# Mutations at the interface between a minibinder and a DUF192 domain

The binder covers a patch of aromatic and polar side chains and exposed backbone, where several loops meet a helix and neighboring strands of the target, a DUF192 domain-containing protein from Betaproteobacteria. All structures and outcomes described here are computed predictions of the interface, not measurements.

Target sequence: MRNSSVLRGLFVAALVWASPAVPACAQELKTVELGIAGHRLVAEVAATQATRTTGLMNRFSLKPDHGMLFVFPEEQPMAFWMHNTYVPLSIAFIAADGHILNIEDMAPLTESTHPSRGQALYALEMKKGWFAERGISAGAQIEGIDKAPKARE

Starting minibinder, 90 residues: EELDEENAVEYEFRLREGDADRPLEEALRKLEGRIQSALAFGRPARLSVERERDEDGRPFYRVVIVMNPGRIVPSEAQARYRVRRVAAAQ

In silico complex, binder last:
Amino acid sequence: MRNSSVLRGLFVAALVWASPAVPACAQELKTVELGIAGHRLVAEVAATQATRTTGLMNRFSLKPDHGMLFVFPEEQPMAFWMHNTYVPLSIAFIAADGHILNIEDMAPLTESTHPSRGQALYALEMKKGWFAERGISAGAQIEGIDKAPKARE
Amino acid sequence: EELDEENAVEYEFRLREGDADRPLEEALRKLEGRIQSALAFGRPARLSVERERDEDGRPFYRVVIVMNPGRIVPSEAQARYRVRRVAAAQ
């Protein structure tokens, strides 16, 4: 038996759409310079819910040694996929202390799930193969990550 | 934003009514929290809330959020939501 209540979509929709978290930062992302095992890179920082959700979707190329650093408000298990993502990518999941937990290679437009090995505070996406070509693997420390903008909601 | 019907995902969960004190306020607070968590996984395109009764006759709200997906998905260890692809349901 169904029962209509005051919780019907009207109140719920107002709460969702009245949120001040509607992205005001959709314009440009700040960048951060990072170092790993003596190699430098520049990452756009996705530190809001909206920018993390978009990621590198609908991008068709990356500059050499450029990527995206996802910054979360707290450590958590997480997983990524390549929905609407055309650039072949490698992702490094990073613990709060800045070390790499695991690295996954991701093929364009695939729906395979790529999970973190444990609790991550960051994820760094680079062009596929970028880490392996430089001998970077789990346990490597990311230099400069403390300079990244903090998560904002 | 328009629903991408081929790739949309459905997040389904239940909210029980609270006890007699403040059942509506408690349900709305829990719903808000669940919606905020779901926003990590996509952009909502449709929301439905239906009040139902379980096998023991106890009331609950069945909440379904249909979303265009983003880059981040729930891990299989995060089984607080029943997630399925909308296109696969047809």
């Amino acid at each position: 038996m169904r029962n209509s209540s005051v919780l019907r979509g009207l109140f719920v929709a107002a709460l969702v759409w009245a949120s001040p978290a509607v992205p005001a930062c959709a314009q440009e992302l700040k960048t951060v310079e990072l170092g790993i095992a003596g190699h430098r890179l520049v990452a756009e920082v996705a530190a809001t819910q909206a920018t993390r959700t978009t990621g590198l979707m609908n991008r068709f190329s990356l500059k050499p040694d450029h990527g995206m650093l996802f910054v979360f408000p707290e450590e958590q298990p997480m997983a990524f996929w390549m929905h609407n993502t055309y650039v072949p990518l490698s992702i490094a999941f990073i613990a709060a202390d800045g070390h790499i937990l695991n690295i996954e290679d991701m093929a364009p437009l695939t729906e395979s799930t790529h999970p973190s090995r444990g609790q991550a505070l960051y994820a760094l996406e680079m062009k596929k193969g970028w880490f392996a070509e430089r001998g970077i693997s789990a346990g490597a420390q990311i230099e400069g990550i403390d300079k990244a903008p903090k998560a904002r909601e | 934003e328009e629903l991408d019907e081929e790739n949309a995902v459905e997040y389904e969960f239940r909210l029980r009514e609270g006890d007699a004190d403040r059942p509506l306020e408690e349900a709305l607070r829990k719903l808000e929290g669940r919606i905020q968590s779901a926003l990590a996984f996509g952009r909502p395109a449709r929301l439905s809330v239906e009040r139902e009764r379980d096998e023991d006759g106890r009331p609950f709200y069945r909440v379904v959020i249909v979303m265009n997906p983003g880059r981040i998905v729930p891990s299989e260890a995060q089984a607080r939501y029943r997630v399925r692809r909308v296109a696969a349901a047809q």

Most of the starting contacts come from a binder loop running from Pro69 to Val73. It forms backbone hydrogen bonds with target Thr53, Ala79 and Trp81, and its side chains reach target Phe72, Phe80, His83 and Glu125. Each mutant is made from the current lead, the best binder design up to that point.

## 1. Leu24Phe, Leu39Arg and Val73Ala

Relative to the starting design, Leu24Phe, Leu39Arg and Val73Ala greatly weaken the predicted association, leaving no reliable pose. In the lead, binder Val73 rests against target Ala79 and Trp81, binder Leu39 contacts target Gln49 and Thr53, and binder Leu24 only grazes the target. Alanine would cover less of the tryptophan ring, although any of the mutations could be responsible.

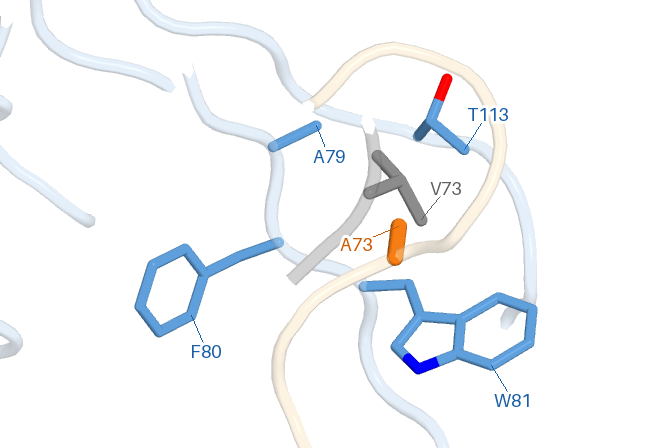
Val73Ala near target Ala79, Phe80 and Trp81, with the old side chain gray, the new one orange and target residues blue. Throughout, dashed lines are the polar contacts of just the one model drawn; some don't hold up in repeat predictions, and the text doesn't count them.

## 2. Asp19Glu, Ile72Thr and Ser75Asp

With Asp19Glu, Ile72Thr and Ser75Asp, predicted affinity declines steeply and the binder's placement becomes uncertain. Binder Ile72 lies against target Arg52, Phe72 and Phe80, whereas the other mutated residues make little or no contact. A smaller, polar threonine probably suits this aromatic site poorly.

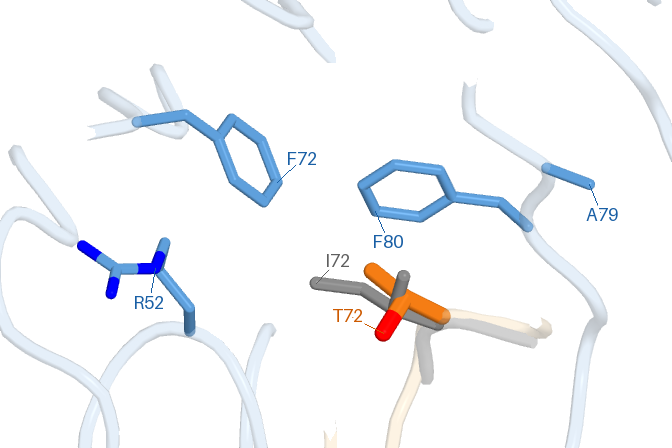
Ile72Thr beside target Arg52, Phe72 and Phe80.

## 3. Phe41His

Phe41His reduces modelled target engagement, and no dependable pose emerges. Binder Phe41 sits in a loop without a persistent target contact, so the contacts do not explain the loss.

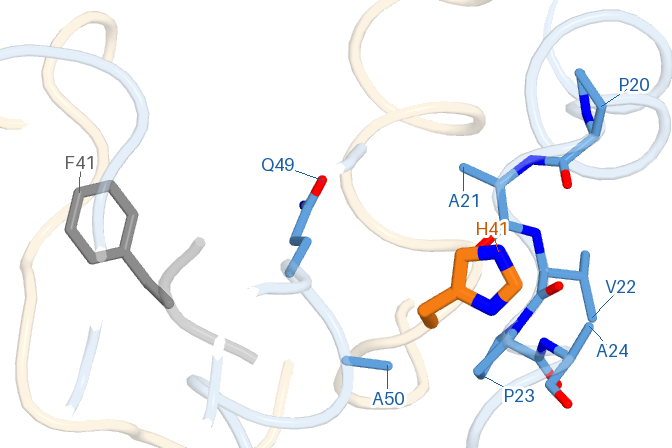
Phe41His, overlaid on the earlier pose, near target Pro20 to Ala24 and Gln49.

## 4. Pro69His, Gly70Gln and Arg71Met

The combination of Pro69His, Gly70Gln and Arg71Met is predicted to be highly unfavorable, with no well-defined complex. In the lead, binder Arg71 lies along target Met57 and Phe80, hydrogen-bonds to target Thr85 and forms a salt bridge with target Glu125. Methionine keeps a long nonpolar chain but cannot supply those polar bonds. Replacing proline and glycine may also reshape the loop beside target Trp81.

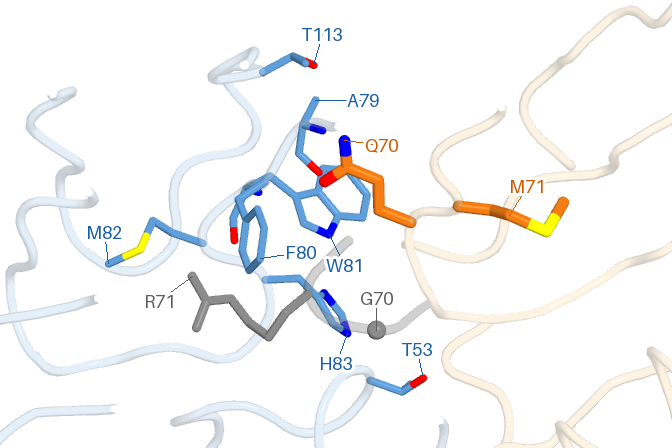
Arg71Met and Gly70Gln, overlaid on the earlier pose, near target Thr53, Phe80 and Trp81.

## 5. Val9Ile, Tyr11Phe and Phe41His

Swapping in Val9Ile, Tyr11Phe and Phe41His is expected to give a stronger binder, and this mutant becomes the current lead. None of the old residues contacts the target consistently. In a shifted pose, Ile9 and Phe11 on the binder's first strand meet target Trp81, a natural partner for hydrophobic side chains, while binder His41 reaches target Gln49 and Glu153.

Binder Arg43, Ser75 and Gln78 also gain contacts, and binder Asn7 leaves target His83. Since Phe41His alone is unfavorable, the gain probably depends on one or both strand mutations.

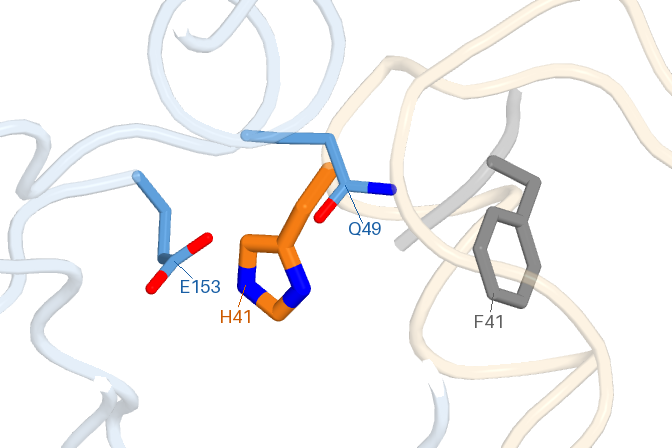
Phe41His near target Gln49 and Glu153, with the old binder overlaid on the new pose.

## 6. Arg22Lys, Arg71Glu and Arg85Gln

Relative to the current lead, Arg22Lys, Arg71Glu and Arg85Gln sharply weaken the predicted association, and the pose is unresolved. Of these binder residues, only Arg71 holds steady contacts in this lead. Glutamate there would face target Glu125, probably turning a salt bridge into repulsion.

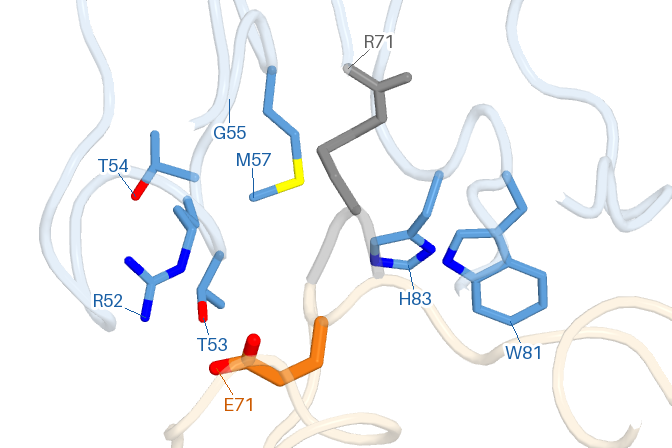
Arg71Glu, overlaid on the earlier pose, near target Thr53, Met57 and Trp81.

## 7. Ile72Asp, Val73Pro and Tyr81Arg

With Ile72Asp, Val73Pro and Tyr81Arg, computed affinity falls far below the current lead, without a reliable pose. Aspartate would bring charge against target Phe72 and Phe80, and proline lacks the amide hydrogen that binder Val73 may use to pair with target Ala79. Binder Tyr81, which contacts target Glu111 and Thr113, is also replaced, so the causes cannot be separated.

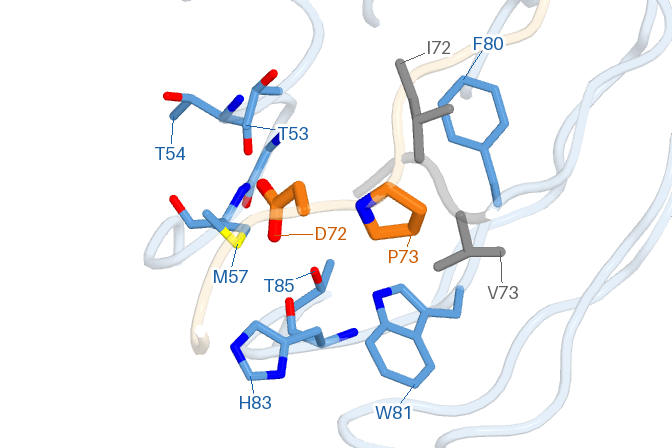
Val73Pro and Ile72Asp, overlaid on the earlier pose, near target Thr53, Phe80 and Trp81.

## 8. Pro69Leu, Ser75Lys and Tyr81Leu

Pro69Leu, Ser75Lys and Tyr81Leu greatly reduce modelled engagement, and the binder cannot be placed with confidence. In the lead, binder Pro69 touches target His83, and binder Ser75 sits against target Pro77 and Met78. Losing proline may loosen the loop and lysine may crowd its neighbors, while leucine cannot reproduce the hydrogen bond from binder Tyr81 to the backbone of target Glu111.

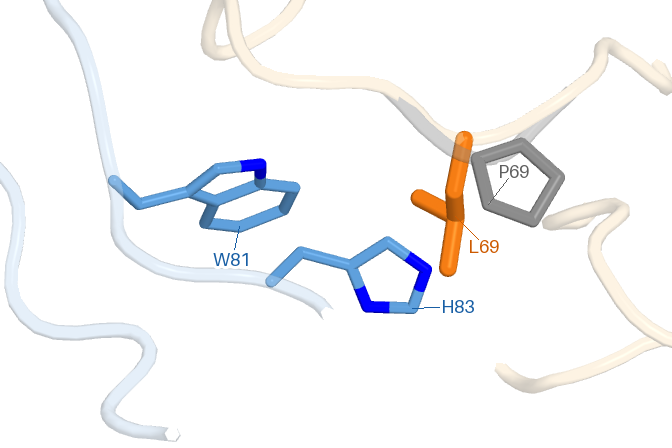
Pro69Leu beside target Trp81 and His83.

## 9. Ile72Tyr, Ser75Val and Tyr81Leu

Together, Ile72Tyr, Ser75Val and Tyr81Leu are predicted to be unfavorable. Binder Tyr72 keeps the partners of isoleucine, and binder Val75 adds a contact with target Ala79. Binder Leu81, however, loses the hydrogen bond to target Glu111 and only brushes the surface. That loss may explain the decline, though a cost from the bulkier Tyr72 is also possible.

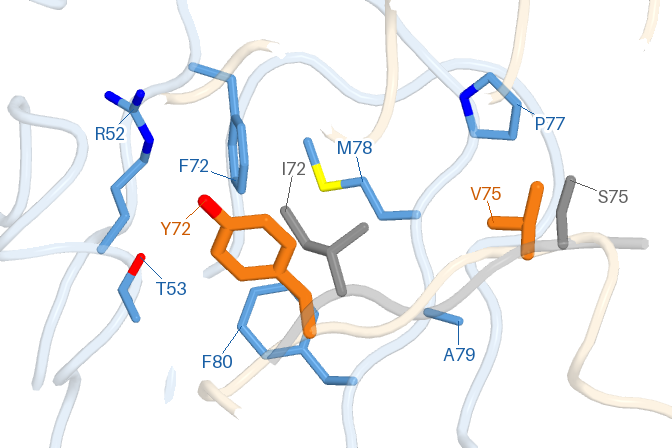
Ile72Tyr and Ser75Val near target Phe72, Pro77 and Phe80, with the old binder overlaid on the new pose.

## 10. Arg82Ile

Introducing Arg82Ile is expected to make a much stronger binder, which becomes the current lead. This position in the binder's second helix has no steady contact as arginine and only grazes target Gln76 as isoleucine. Nearby, binder Gln78 gains a hydrogen bond to target Gln76 and contact with target Pro77, and binder Tyr81 also meets target Gln76. Some contacts with target Met78 and Thr113 disappear. The benefit appears indirect, perhaps because removing a long, charged side chain lets the helix settle against this target loop.

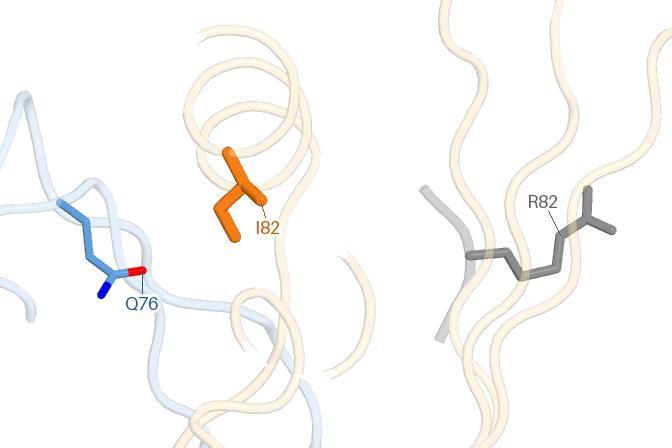
Arg82Ile near target Gln76, with the old binder overlaid on the new pose.

## 11. Tyr81Trp

Tyr81Trp leaves the predicted association about unchanged, and the current lead stays. Binder Tyr81 hydrogen-bonds to the backbone of target Glu75 and contacts target Gln76, Pro77 and Gln119. Tryptophan gives up that bond and target Gln119 but reaches target Glu74, an apparently even exchange.

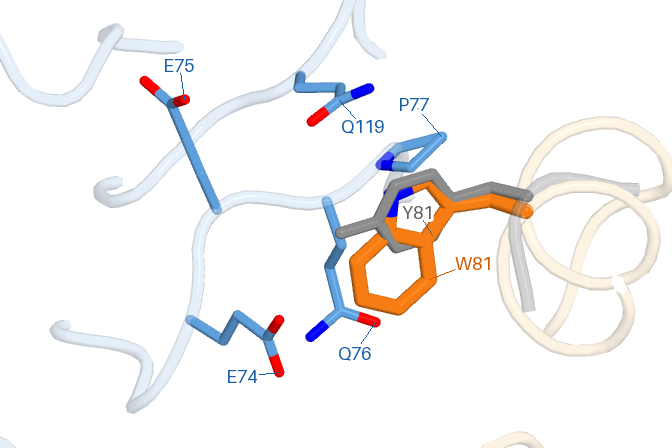
Tyr81Trp beside target Glu74 to Pro77 and Gln119.

## 12. Glu1Phe, Ala38Arg and Arg71Met

With Glu1Phe, Ala38Arg and Arg71Met, predicted affinity drops steeply and no clear pose remains. Binder Glu1 and Ala38 only skim the target, so the likeliest cause is loss of the bonds from binder Arg71 to target Thr85 and Glu125.

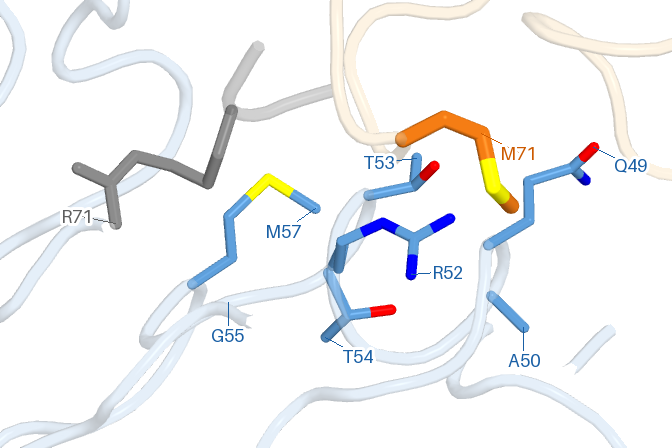
Arg71Met, overlaid on the earlier pose, near target Arg52, Thr53 and Met57.

## 13. Ala77Glu

Ala77Glu gives modelled engagement comparable to the current lead and is not carried forward. Both residues at this binder helix position touch target Pro77, suggesting that the added carboxylate finds no useful partner.

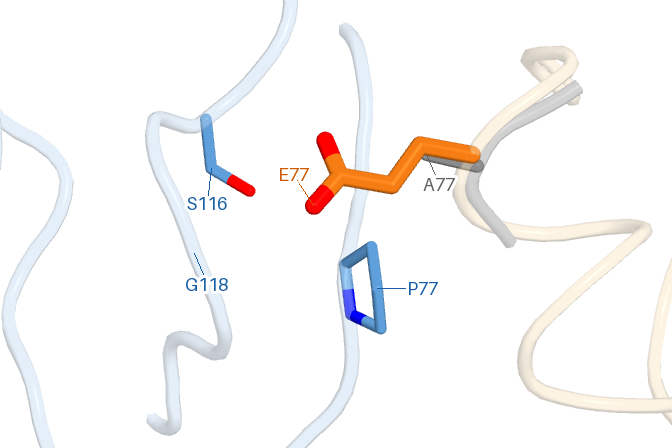
Ala77Glu near target Pro77, Ser116 and Gly118.

## 14. Gly70Ser, Arg71Glu and Arg85Ala

The set Gly70Ser, Arg71Glu and Arg85Ala is predicted to be strongly unfavorable, leaving the pose uncertain. In this lead, binder Arg71 and Arg85 form salt bridges with target Glu125 and Glu74, respectively, and neither replacement can do so. Serine may also disturb the backbone bond from binder Gly70 to target Trp81.

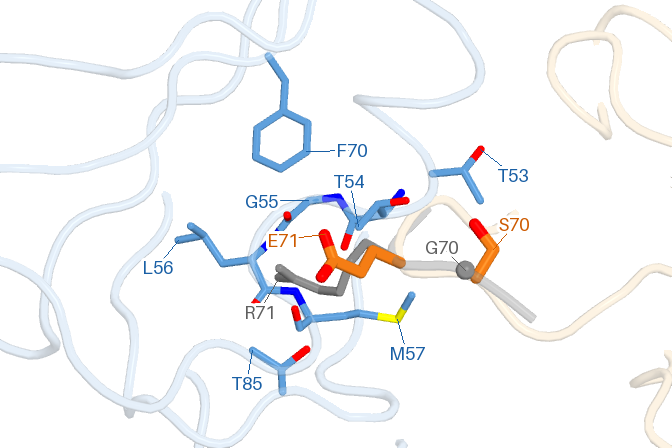
Arg71Glu and Gly70Ser, overlaid on the earlier pose, near target Thr53, Met57 and Thr85.

## 15. Val83Ala

Swapping in Val83Ala is expected to leave a much weaker binder. Neither residue at this position in the binder's second helix contacts the target steadily, so the contacts offer no explanation. Valine may instead support the binder's own fold.

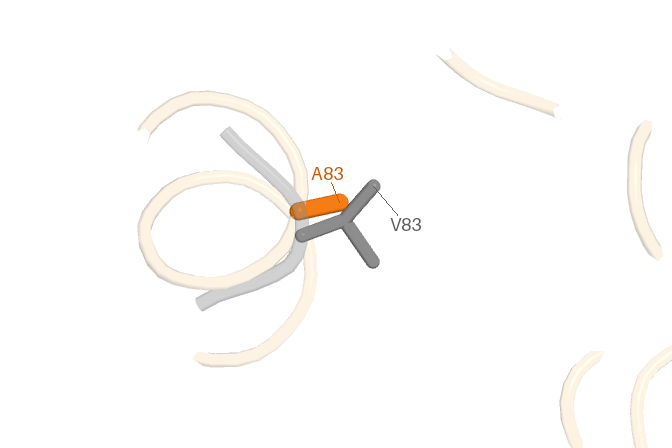
Val83Ala, with no target residue close enough to be drawn.

## 16. Phe11Tyr

Relative to the current lead, Phe11Tyr greatly weakens the predicted association. Binder residue 11 loses its contact with target Trp81, and binder Val73 no longer touches target Phe80. This reversion isolates one mutation from mutant 5 and suggests that a polar hydroxyl is poorly accommodated where the ring meets the tryptophan.

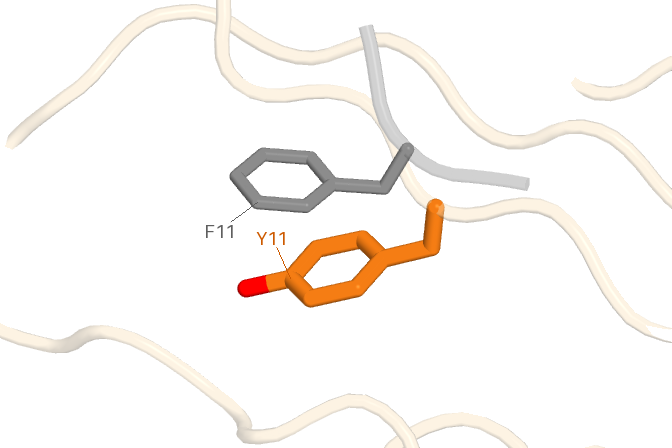
Phe11Tyr, with the old binder overlaid on the new pose and no target residue near enough to be drawn.

## 17. Ile35Thr, Ala40Val and Tyr81Trp

With Ile35Thr, Ala40Val and Tyr81Trp, predicted affinity improves, and all three are kept. Positions 35 and 40 on the binder's second strand have no steady target contact before or after. Binder Trp81 again trades the tyrosine's hydrogen bond for packing across target Glu74, Gln76 and Pro77. Binder His41 newly touches target Gln76 and Met78 and hydrogen-bonds to the backbone of target Pro77. Because Tyr81Trp alone is neutral, the strand mutations may help by repositioning that histidine, possibly together with the tryptophan.

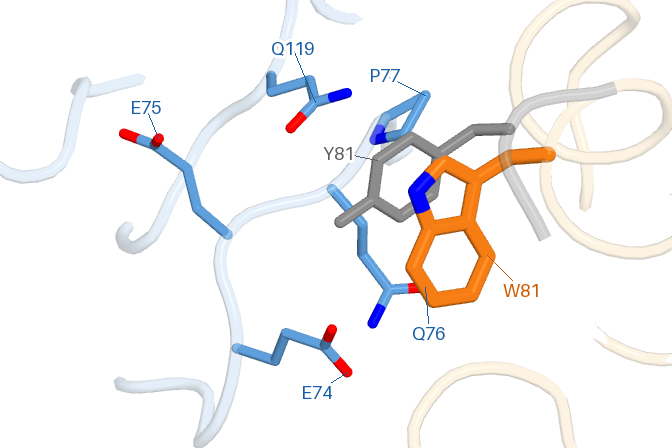
Tyr81Trp near target Glu74, Gln76, Pro77 and Gln119.

## The best design and what the target favors

Mutant 17 is the best design overall, with a confidently modelled interface and far better predicted binding than the start. It carries Val9Ile, Tyr11Phe, Ile35Thr, Ala40Val, Phe41His, Tyr81Trp and Arg82Ile.

Final sequence: EELDEENAIEFEFRLREGDADRPLEEALRKLEGRTQSALVHGRPARLSVERERDEDGRPFYRVVIVMNPGRIVPSEAQARWIVRRVAAAQ

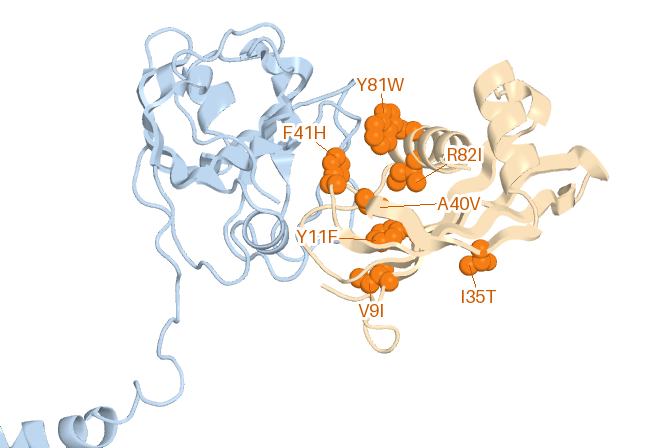
The final complex, with the target pale blue, the binder pale orange and side chains that differ from the start as orange spheres.

The predictions favor keeping the binder loop from Pro69 to Val73 paired with the target backbone. Binder Arg71 supplies a positive charge for target Glu125, binder Ile72 a hydrophobic group for target Phe72 and Phe80, and binder Val73 a compact one for target Ala79 and Trp81. These positions are only mutated in combinations, so their individual roles are inferred.

Around that loop, the models favor binder Phe11, accompanied by Ile9, against target Trp81. Along the target loop from Glu74 to Met78, they favor binder Gln78, an aromatic residue at binder position 81, isoleucine over arginine at 82, and binder His41 when the strand mutations accompany it. They argue against altering the binder by removing or reversing the charge at 71, placing small polar or acidic residues at 72, adding a hydroxyl at 11, or trimming Val83, even though it makes no steady contact with the target.